# Designing a minibinder for O-acetyl-ADP-ribose deacetylase

The target is O-acetyl-ADP-ribose deacetylase, an enzyme that removes the acetyl group from O-acetyl-ADP-ribose.

Target sequence: MKHIEILMGDITRVKADAIVNAANPVMLGGGGVDGAIHRAAGPELLAECRKVKAVNGVRCPFGQARITPAGQLQAKYVIHAVGPVYHREDNPQALLHSAYEQACELALENHCHSIAFPAISCGAYGFPHQEAAEIALAVCAQEKFSQLTIRFYLFEPPLLRIFQQALTTLFT

The site consists mostly of loops, offering exposed glycine backbone, nonpolar side chains and several arginines. The 64-residue binder meets it with two helices.

Starting binder: DDEDDFKELVQILKLIIDLYEQMEEQLKRPNYNPEKLKALIEELMQQKEIFREEFEELLEEMRQ

Predicted structure:
Amino acid sequence: MKHIEILMGDITRVKADAIVNAANPVMLGGGGVDGAIHRAAGPELLAECRKVKAVNGVRCPFGQARITPAGQLQAKYVIHAVGPVYHREDNPQALLHSAYEQACELALENHCHSIAFPAISCGAYGFPHQEAAEIALAVCAQEKFSQLTIRFYLFEPPLLRIFQQALTTLFT
Amino acid sequence: DDEDDFKELVQILKLIIDLYEQMEEQLKRPNYNPEKLKALIEELMQQKEIFREEFEELLEEMRQ
Repeated sequence: MKHIEILMGDITRVKADAIVNAANPVMLGGGGVDGAIHRAAGPELLAECRKVKAVNGVRCPFGQARITPAGQLQAKYVIHAVGPVYHREDNPQALLHSAYEQACELALENHCHSIAFPAISCGAYGFPHQEAAEIALAVCAQEKFSQLTIRFYLFEPPLLRIFQQALTTLFT
Repeated sequence: DDEDDFKELVQILKLIIDLYEQMEEQLKRPNYNPEKLKALIEELMQQKEIFREEFEELLEEMRQ
């Protein structure tokens, strides 16, 4: 049964078991949705991020994800997923795929039934929007994630339309 | 530990350097995208503030 929805909305105001943050490898905040999530979650989120083990200053390499409590967000967890910087990678598609896959895997491992996503890597990291949507939805449509209710919360109408069209194409 | 904290600051600097490089690339284009440039500038400003805050935290810890 398909449980993927594409919605227009502010991810920081939704209720979900897990809210995904489009994080960077240091996991100490940033602009765009990362900044919005940290502001809405309050200082507790940053405090939890600091507890995540850093190796050579990196808490979450490109293509990976980490889980923390969610502070003041209406969620049990924030899942910090780090997508690629598009022009800096030989295979950014594989890293974006891995970021989405690890985020969904962490949600299942932590007994989540719902997960809310932004469009990972589509801001400053520059992933082409059509390709990013296709990768995100191909990962989320995998049978192993069919028990999750998956919602994308997108703020910009052009990006929303791209994800909606990609979802329609995937099921035809 | 202090070594890990310094390595963290270096990683933040790498993010900042990458953002400068992306901004330079955008400005070289004949038809640059203003919205992409604005996103890069916002991210850059956020990372500079984070660097300052993390550096101040490190200095406070070193006083102990």

Every structure and binding outcome here is computed, and none is measured. Each trial mutates the template, the best design so far. Residues belong to the binder unless marked as the target's.

## Trial 1

Do Glu8→Lys and Ile12→Tyr give a better, worse or equivalent predicted binder?

Prediction: A far worse binder. On the template's first helix, Glu8 forms a salt bridge with target Arg59, and Ile12 rests against target Val26. The variant cannot be placed reliably, so charge repulsion and crowding by tyrosine are only possible explanations.

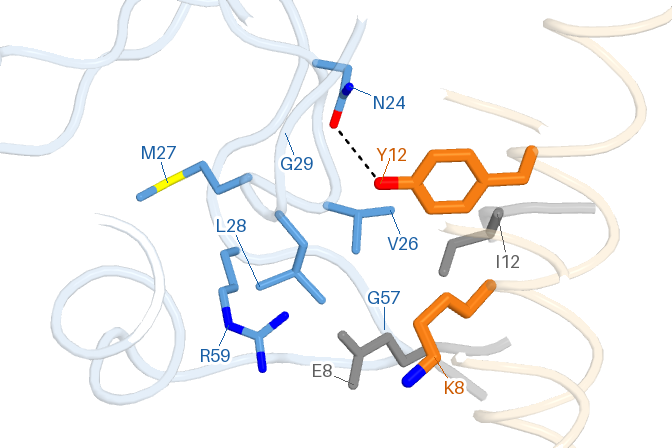
Glu8→Lys and Ile12→Tyr near target Val26, Leu28 and Arg59, with old side chains gray, new ones orange and target residues blue. In every panel, a dashed line is a polar contact in that particular model; a bond that most other predictions lack is treated as absent in the text.

## Trial 2

Only variants that improve predicted binding are kept. Does Gln22→Leu qualify?

Prediction: It qualifies; computed binding goes up. Gln22, on the first helix, only grazes target Val85 and Ala124, whereas leucine settles against target Val85 and His87. A nonpolar side chain probably suits this patch better. Leu22 enters the template.

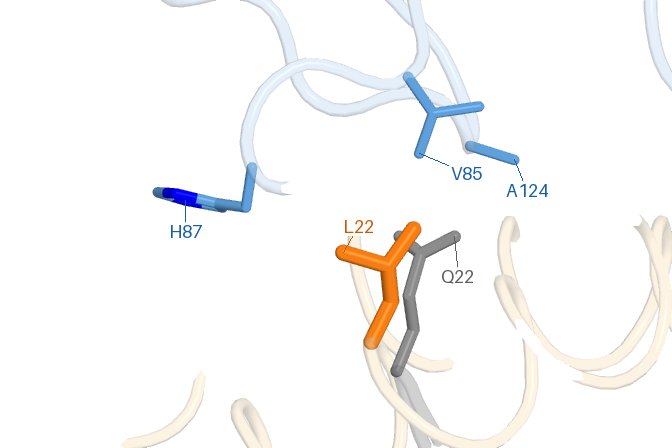
Gln22→Leu with target Val85, His87 and Ala124.

## Trial 3

Would a variant with Glu8→Asp, Asp18→Trp and Leu22→Phe be preferred over the template?

Prediction: No, the template is expected to bind far better. Along the first helix, Asp8 keeps the bridge to target Arg59 but loses target Val26. Trp18 touches target Val85 and Arg88 but forfeits the Arg88 salt bridge, and Phe22 retains only target His87. Any of these losses could contribute.

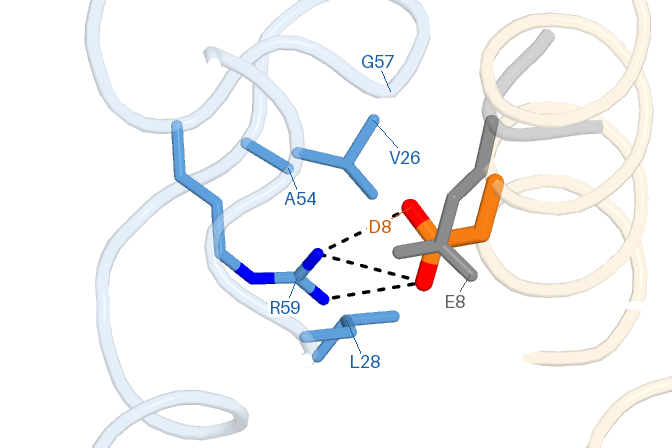
Glu8→Asp with target Val26, Leu28 and Arg59.

## Trial 4

What is the computed verdict on Glu8→Met with Leu40→Tyr?

Prediction: Unfavorable, with much weaker modelled binding. Met8 still lies against target Val26 and Leu28 but cannot pair with target Arg59. On the second helix, Tyr40 meets target Ala124 as leucine does. The lost charge or added bulk may matter, but the contacts leave so large a drop unexplained.

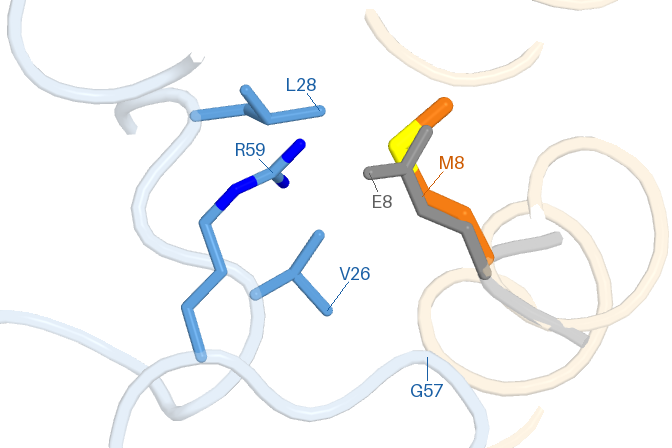
Glu8→Met with target Val26, Leu28 and Arg59.

## Trial 5

Is the predicted binder better, worse or equivalent with Asp4→Glu and Leu22→Val?

Prediction: Better. Asp4, early in the first helix, has no lasting contact. The longer glutamate reaches target Ala54 and hydrogen-bonds to the backbone of target Asn56 and Gly57. Val22 makes less contact than leucine, while Leu19 gains target Tyr125. The backbone bonds plausibly help, though neither mutation is tested alone. Both carry forward.

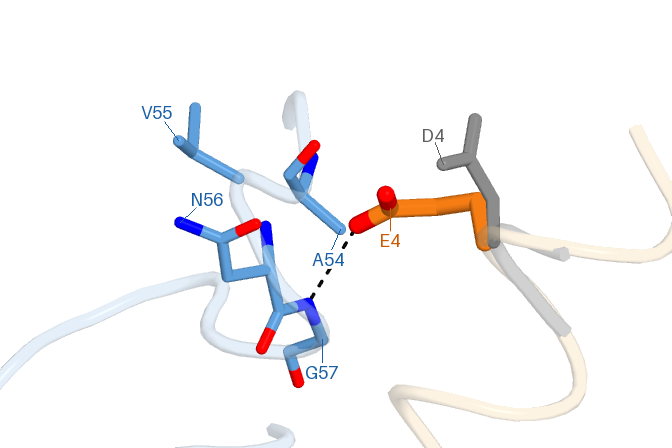
Asp4→Glu with target Ala54, Val55, Asn56 and Gly57.

## Trial 6

If a predicted gain is required, does Gln11→Ser qualify?

Prediction: It does not; computed binding is about flat. Gln11, on the first helix, bonds to the backbone of target Asn56 and leans on target Gly57 and Val58. Serine instead bonds to the backbone of target Gly57, which may compensate.

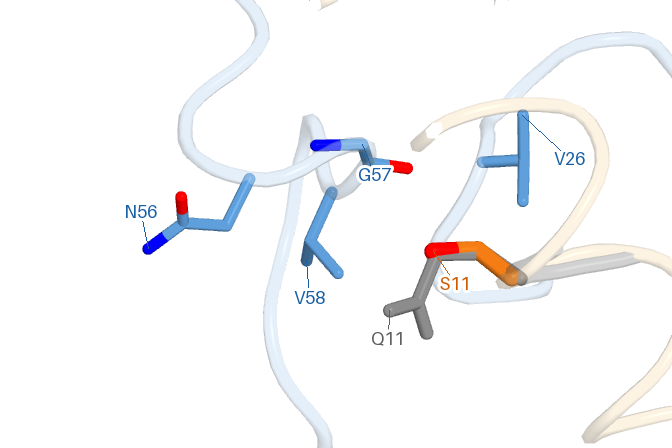
Gln11→Ser with target Asn56, Gly57 and Val58.

## Trial 7

Would Gln11→His, Ala39→Phe and Glu54→Ile together be preferred over the template?

Prediction: No, the template binds better as modelled. His11 preserves glutamine's contacts, and Phe39 on the second helix gains contact with target Gly123 and Ala124. Farther along, Ile54 loses the salt bridge to target Arg50 and most contact with target Leu28. That loss is a plausible cause, though it is not isolated.

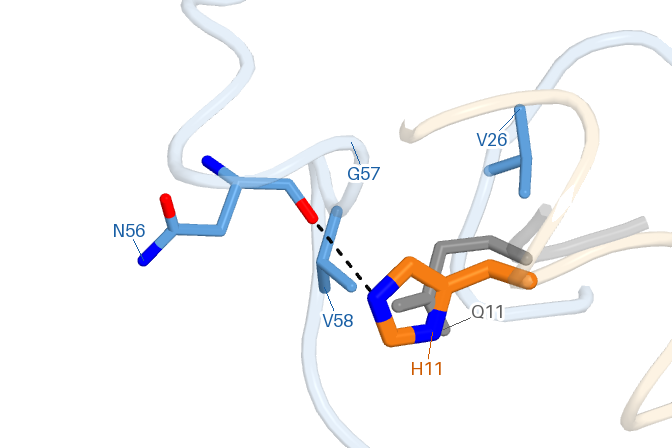
Gln11→His with target Asn56, Gly57 and Val58.

## Trial 8

What is the modelled verdict on Lys7→Asn?

Prediction: Indifferent, with no real change. This first-helix position loses its hydrogen bond to target Asn56 but still touches that residue, suggesting the bond adds little.

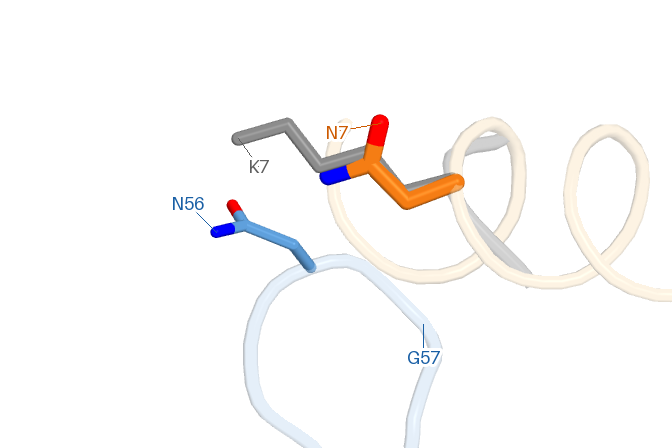
Lys7→Asn with target Asn56 and Gly57.

## Trial 9

Does Glu21→Asp make the predicted binder better, worse or equivalent?

Prediction: About equivalent. Either acid forms a salt bridge from the first helix to target Arg88, whose flexible side chain probably accommodates the shorter partner.

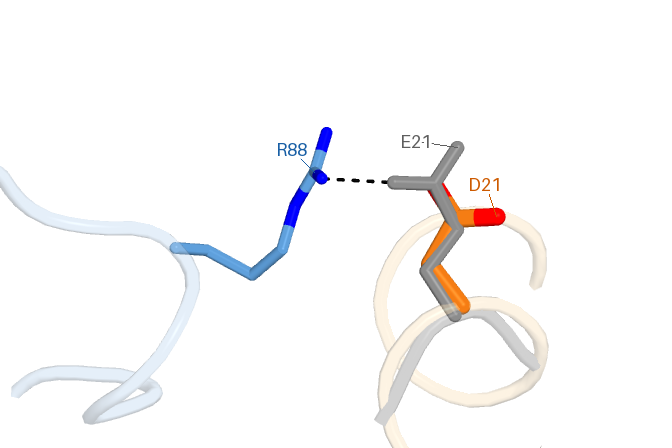
Glu21→Asp with target Arg88.

## Trial 10

Do Leu19→Phe, Glu43→Asp and Gln46→Lys qualify as a predicted improvement?

Prediction: They do not; computed binding goes down. Phe19 keeps target Tyr125 and adds target Ala124, but Leu15 loses that tyrosine. On the second helix, Asp43 keeps the backbone bond to target Gly31 while losing target Ala124, and Lys46 touches target Gly30 but no longer Gly31. The fit along these loops may be poorer.

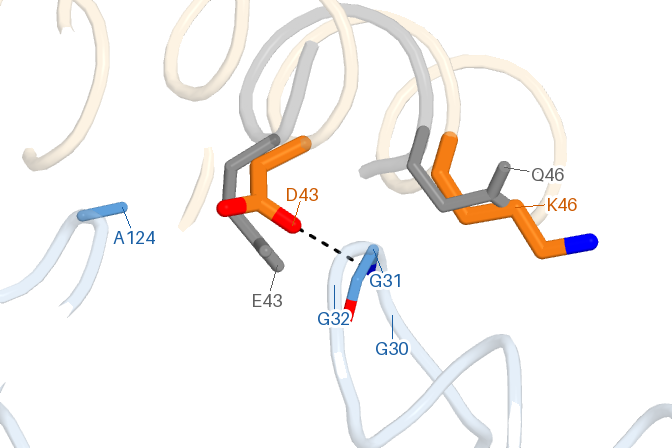
Glu43→Asp and Gln46→Lys with target Gly30, Gly31, Gly32 and Ala124.

## Trial 11

Would Gln47→Ser with Glu54→Arg be preferred for engaging the target?

Prediction: No, the template is expected to bind better. Ser47, on the second helix, loses glutamine's bond to the backbone of target Gly29. Arg54 still touches target Leu28 but puts a positive charge beside target Arg50. Replacing attraction with repulsion probably hurts, although the mutations are not separated.

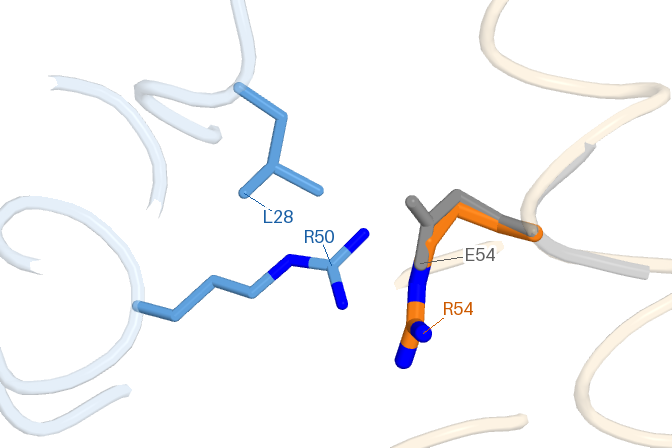
Glu54→Arg with target Leu28 and Arg50.

## Trial 12

What is the computed verdict on Glu21→Asp with Gln47→Leu?

Prediction: Indifferent, with little change. Asp21 keeps the bridge to target Arg88, while Leu47 gives up the bond to target Gly29 and only brushes the surface. That bond seems dispensable, which points toward Arg54 as the problem in trial 11.

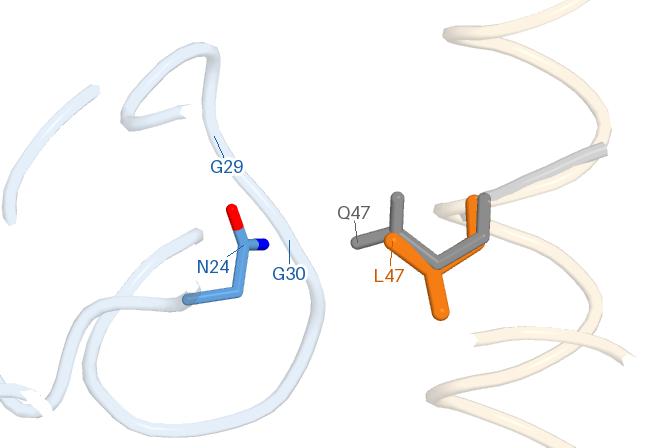
Gln47→Leu with target Asn24, Gly29 and Gly30.

## Trial 13

Would Glu21→Tyr be preferred over the template?

Prediction: No; the two are expected to bind about equally. Tyrosine lies against target Arg88 in place of the salt bridge. Either ring contact compensates or this bridge contributes little.

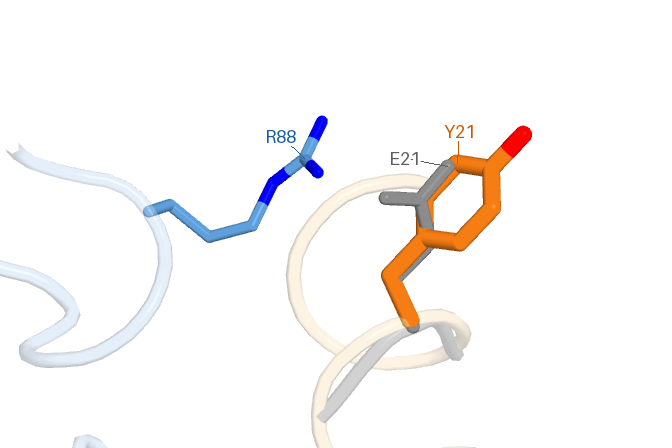
Glu21→Tyr with target Arg88.

## Trial 14

With room only for predicted gains, do Glu8→Arg, Asp18→Glu and Lys36→Asn qualify?

Prediction: They do not; modelled binding falls. Arg8 loses the bridge to target Arg59. Glu18 touches target Arg88 but no longer forms a salt bridge, despite keeping its charge. A new bond from second-helix Asn36 to the backbone of target Gly123 apparently does not compensate.

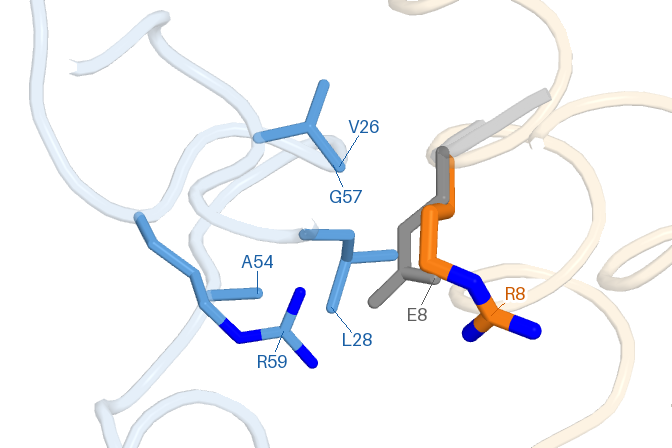
Glu8→Arg with target Val26, Leu28 and Arg59.

## Trial 15

Do Leu19→Glu and Glu57→Lys yield a better, worse or equivalent predicted binder?

Prediction: A worse binder. Glu19 and Leu15 both lose target Tyr125, and Gln11 loses its backbone bond to target Asn56. Late in the second helix, Lys57 contacts target Arg50, which glutamate scarcely reaches. Lost nonpolar contact and neighboring positive charges could both contribute.

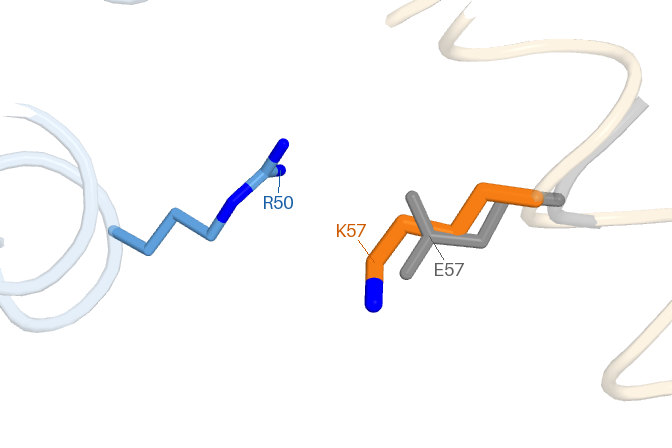
Glu57→Lys with target Arg50.

## Trial 16

What is the modelled verdict on Glu8→Val, Met45→Lys and Glu57→Ile?

Prediction: Favorable, with stronger computed binding. Val8 keeps contact with target Val26 and Gly57 without the bridge to target Arg59. On the second helix, position 45 still has no lasting contact, and position 57 still only skims target Arg50. Elsewhere, Glu4 adds a backbone bond to target Val55 and Gln11 reaches target Val26, while Glu21 loses its salt bridge. The first helix may sit better, but no single mutation can take credit. All three carry forward.

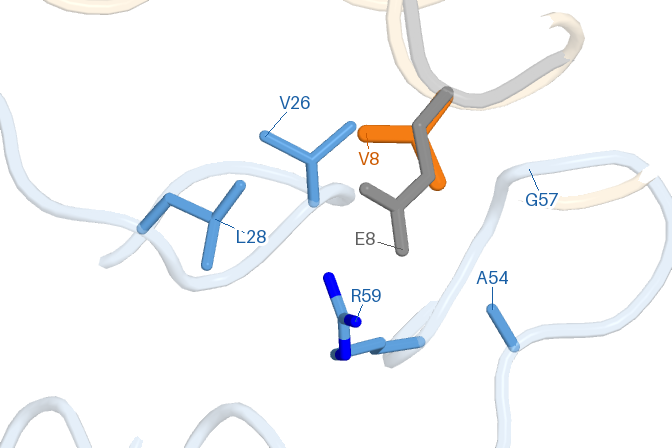
Glu8→Val with target Val26, Gly57 and Arg59.

## The resulting design

Trial 16 gives the best design, predicted to bind far better than the start. It carries Asp4→Glu, Glu8→Val, Gln22→Val, Met45→Lys and Glu57→Ile.

Final binder: DDEEDFKVLVQILKLIIDLYEVMEEQLKRPNYNPEKLKALIEELKQQKEIFREEFEILLEEMRQ

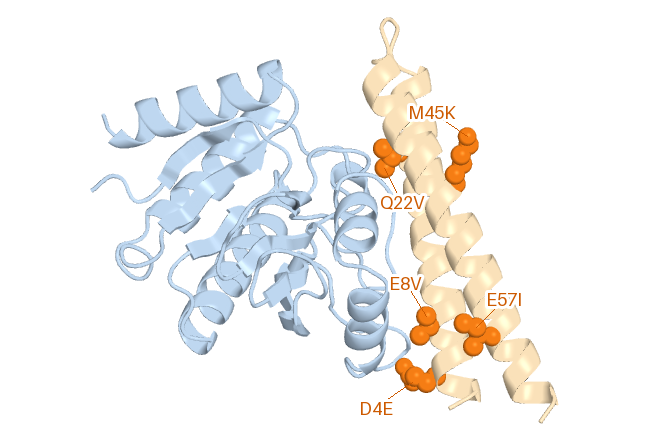
The final complex, with the target pale blue, the binder pale orange and side chains that differ from the start as orange spheres.

## What this target wants

On the first helix, the predictions favor Glu4 and a hydrogen-bonding residue at position 11 against the backbone of target Val55 to Gly57. Val8 and Ile12 cover target Val26, while Leu15 and Leu19 meet target Tyr125. Leucine is favored over glutamine at position 22, and valine serves there alongside Glu4. On the second helix, Glu43, Gln46 and Ile50 line the target's glycine-rich loop, with Leu40 against target Ala124.

The favored designs keep Asp18 paired with target Arg88 and Glu54 with target Arg50. The salt bridges at positions 8 and 21 appear optional, and positions 7, 11 and 47 tolerate some change.

The predictions argue against replacing Asp18, Leu19 or Glu54, putting positive charge at position 8, or placing tyrosine at position 12 or 40. Each of these cautions rests on combined mutations and remains an inference.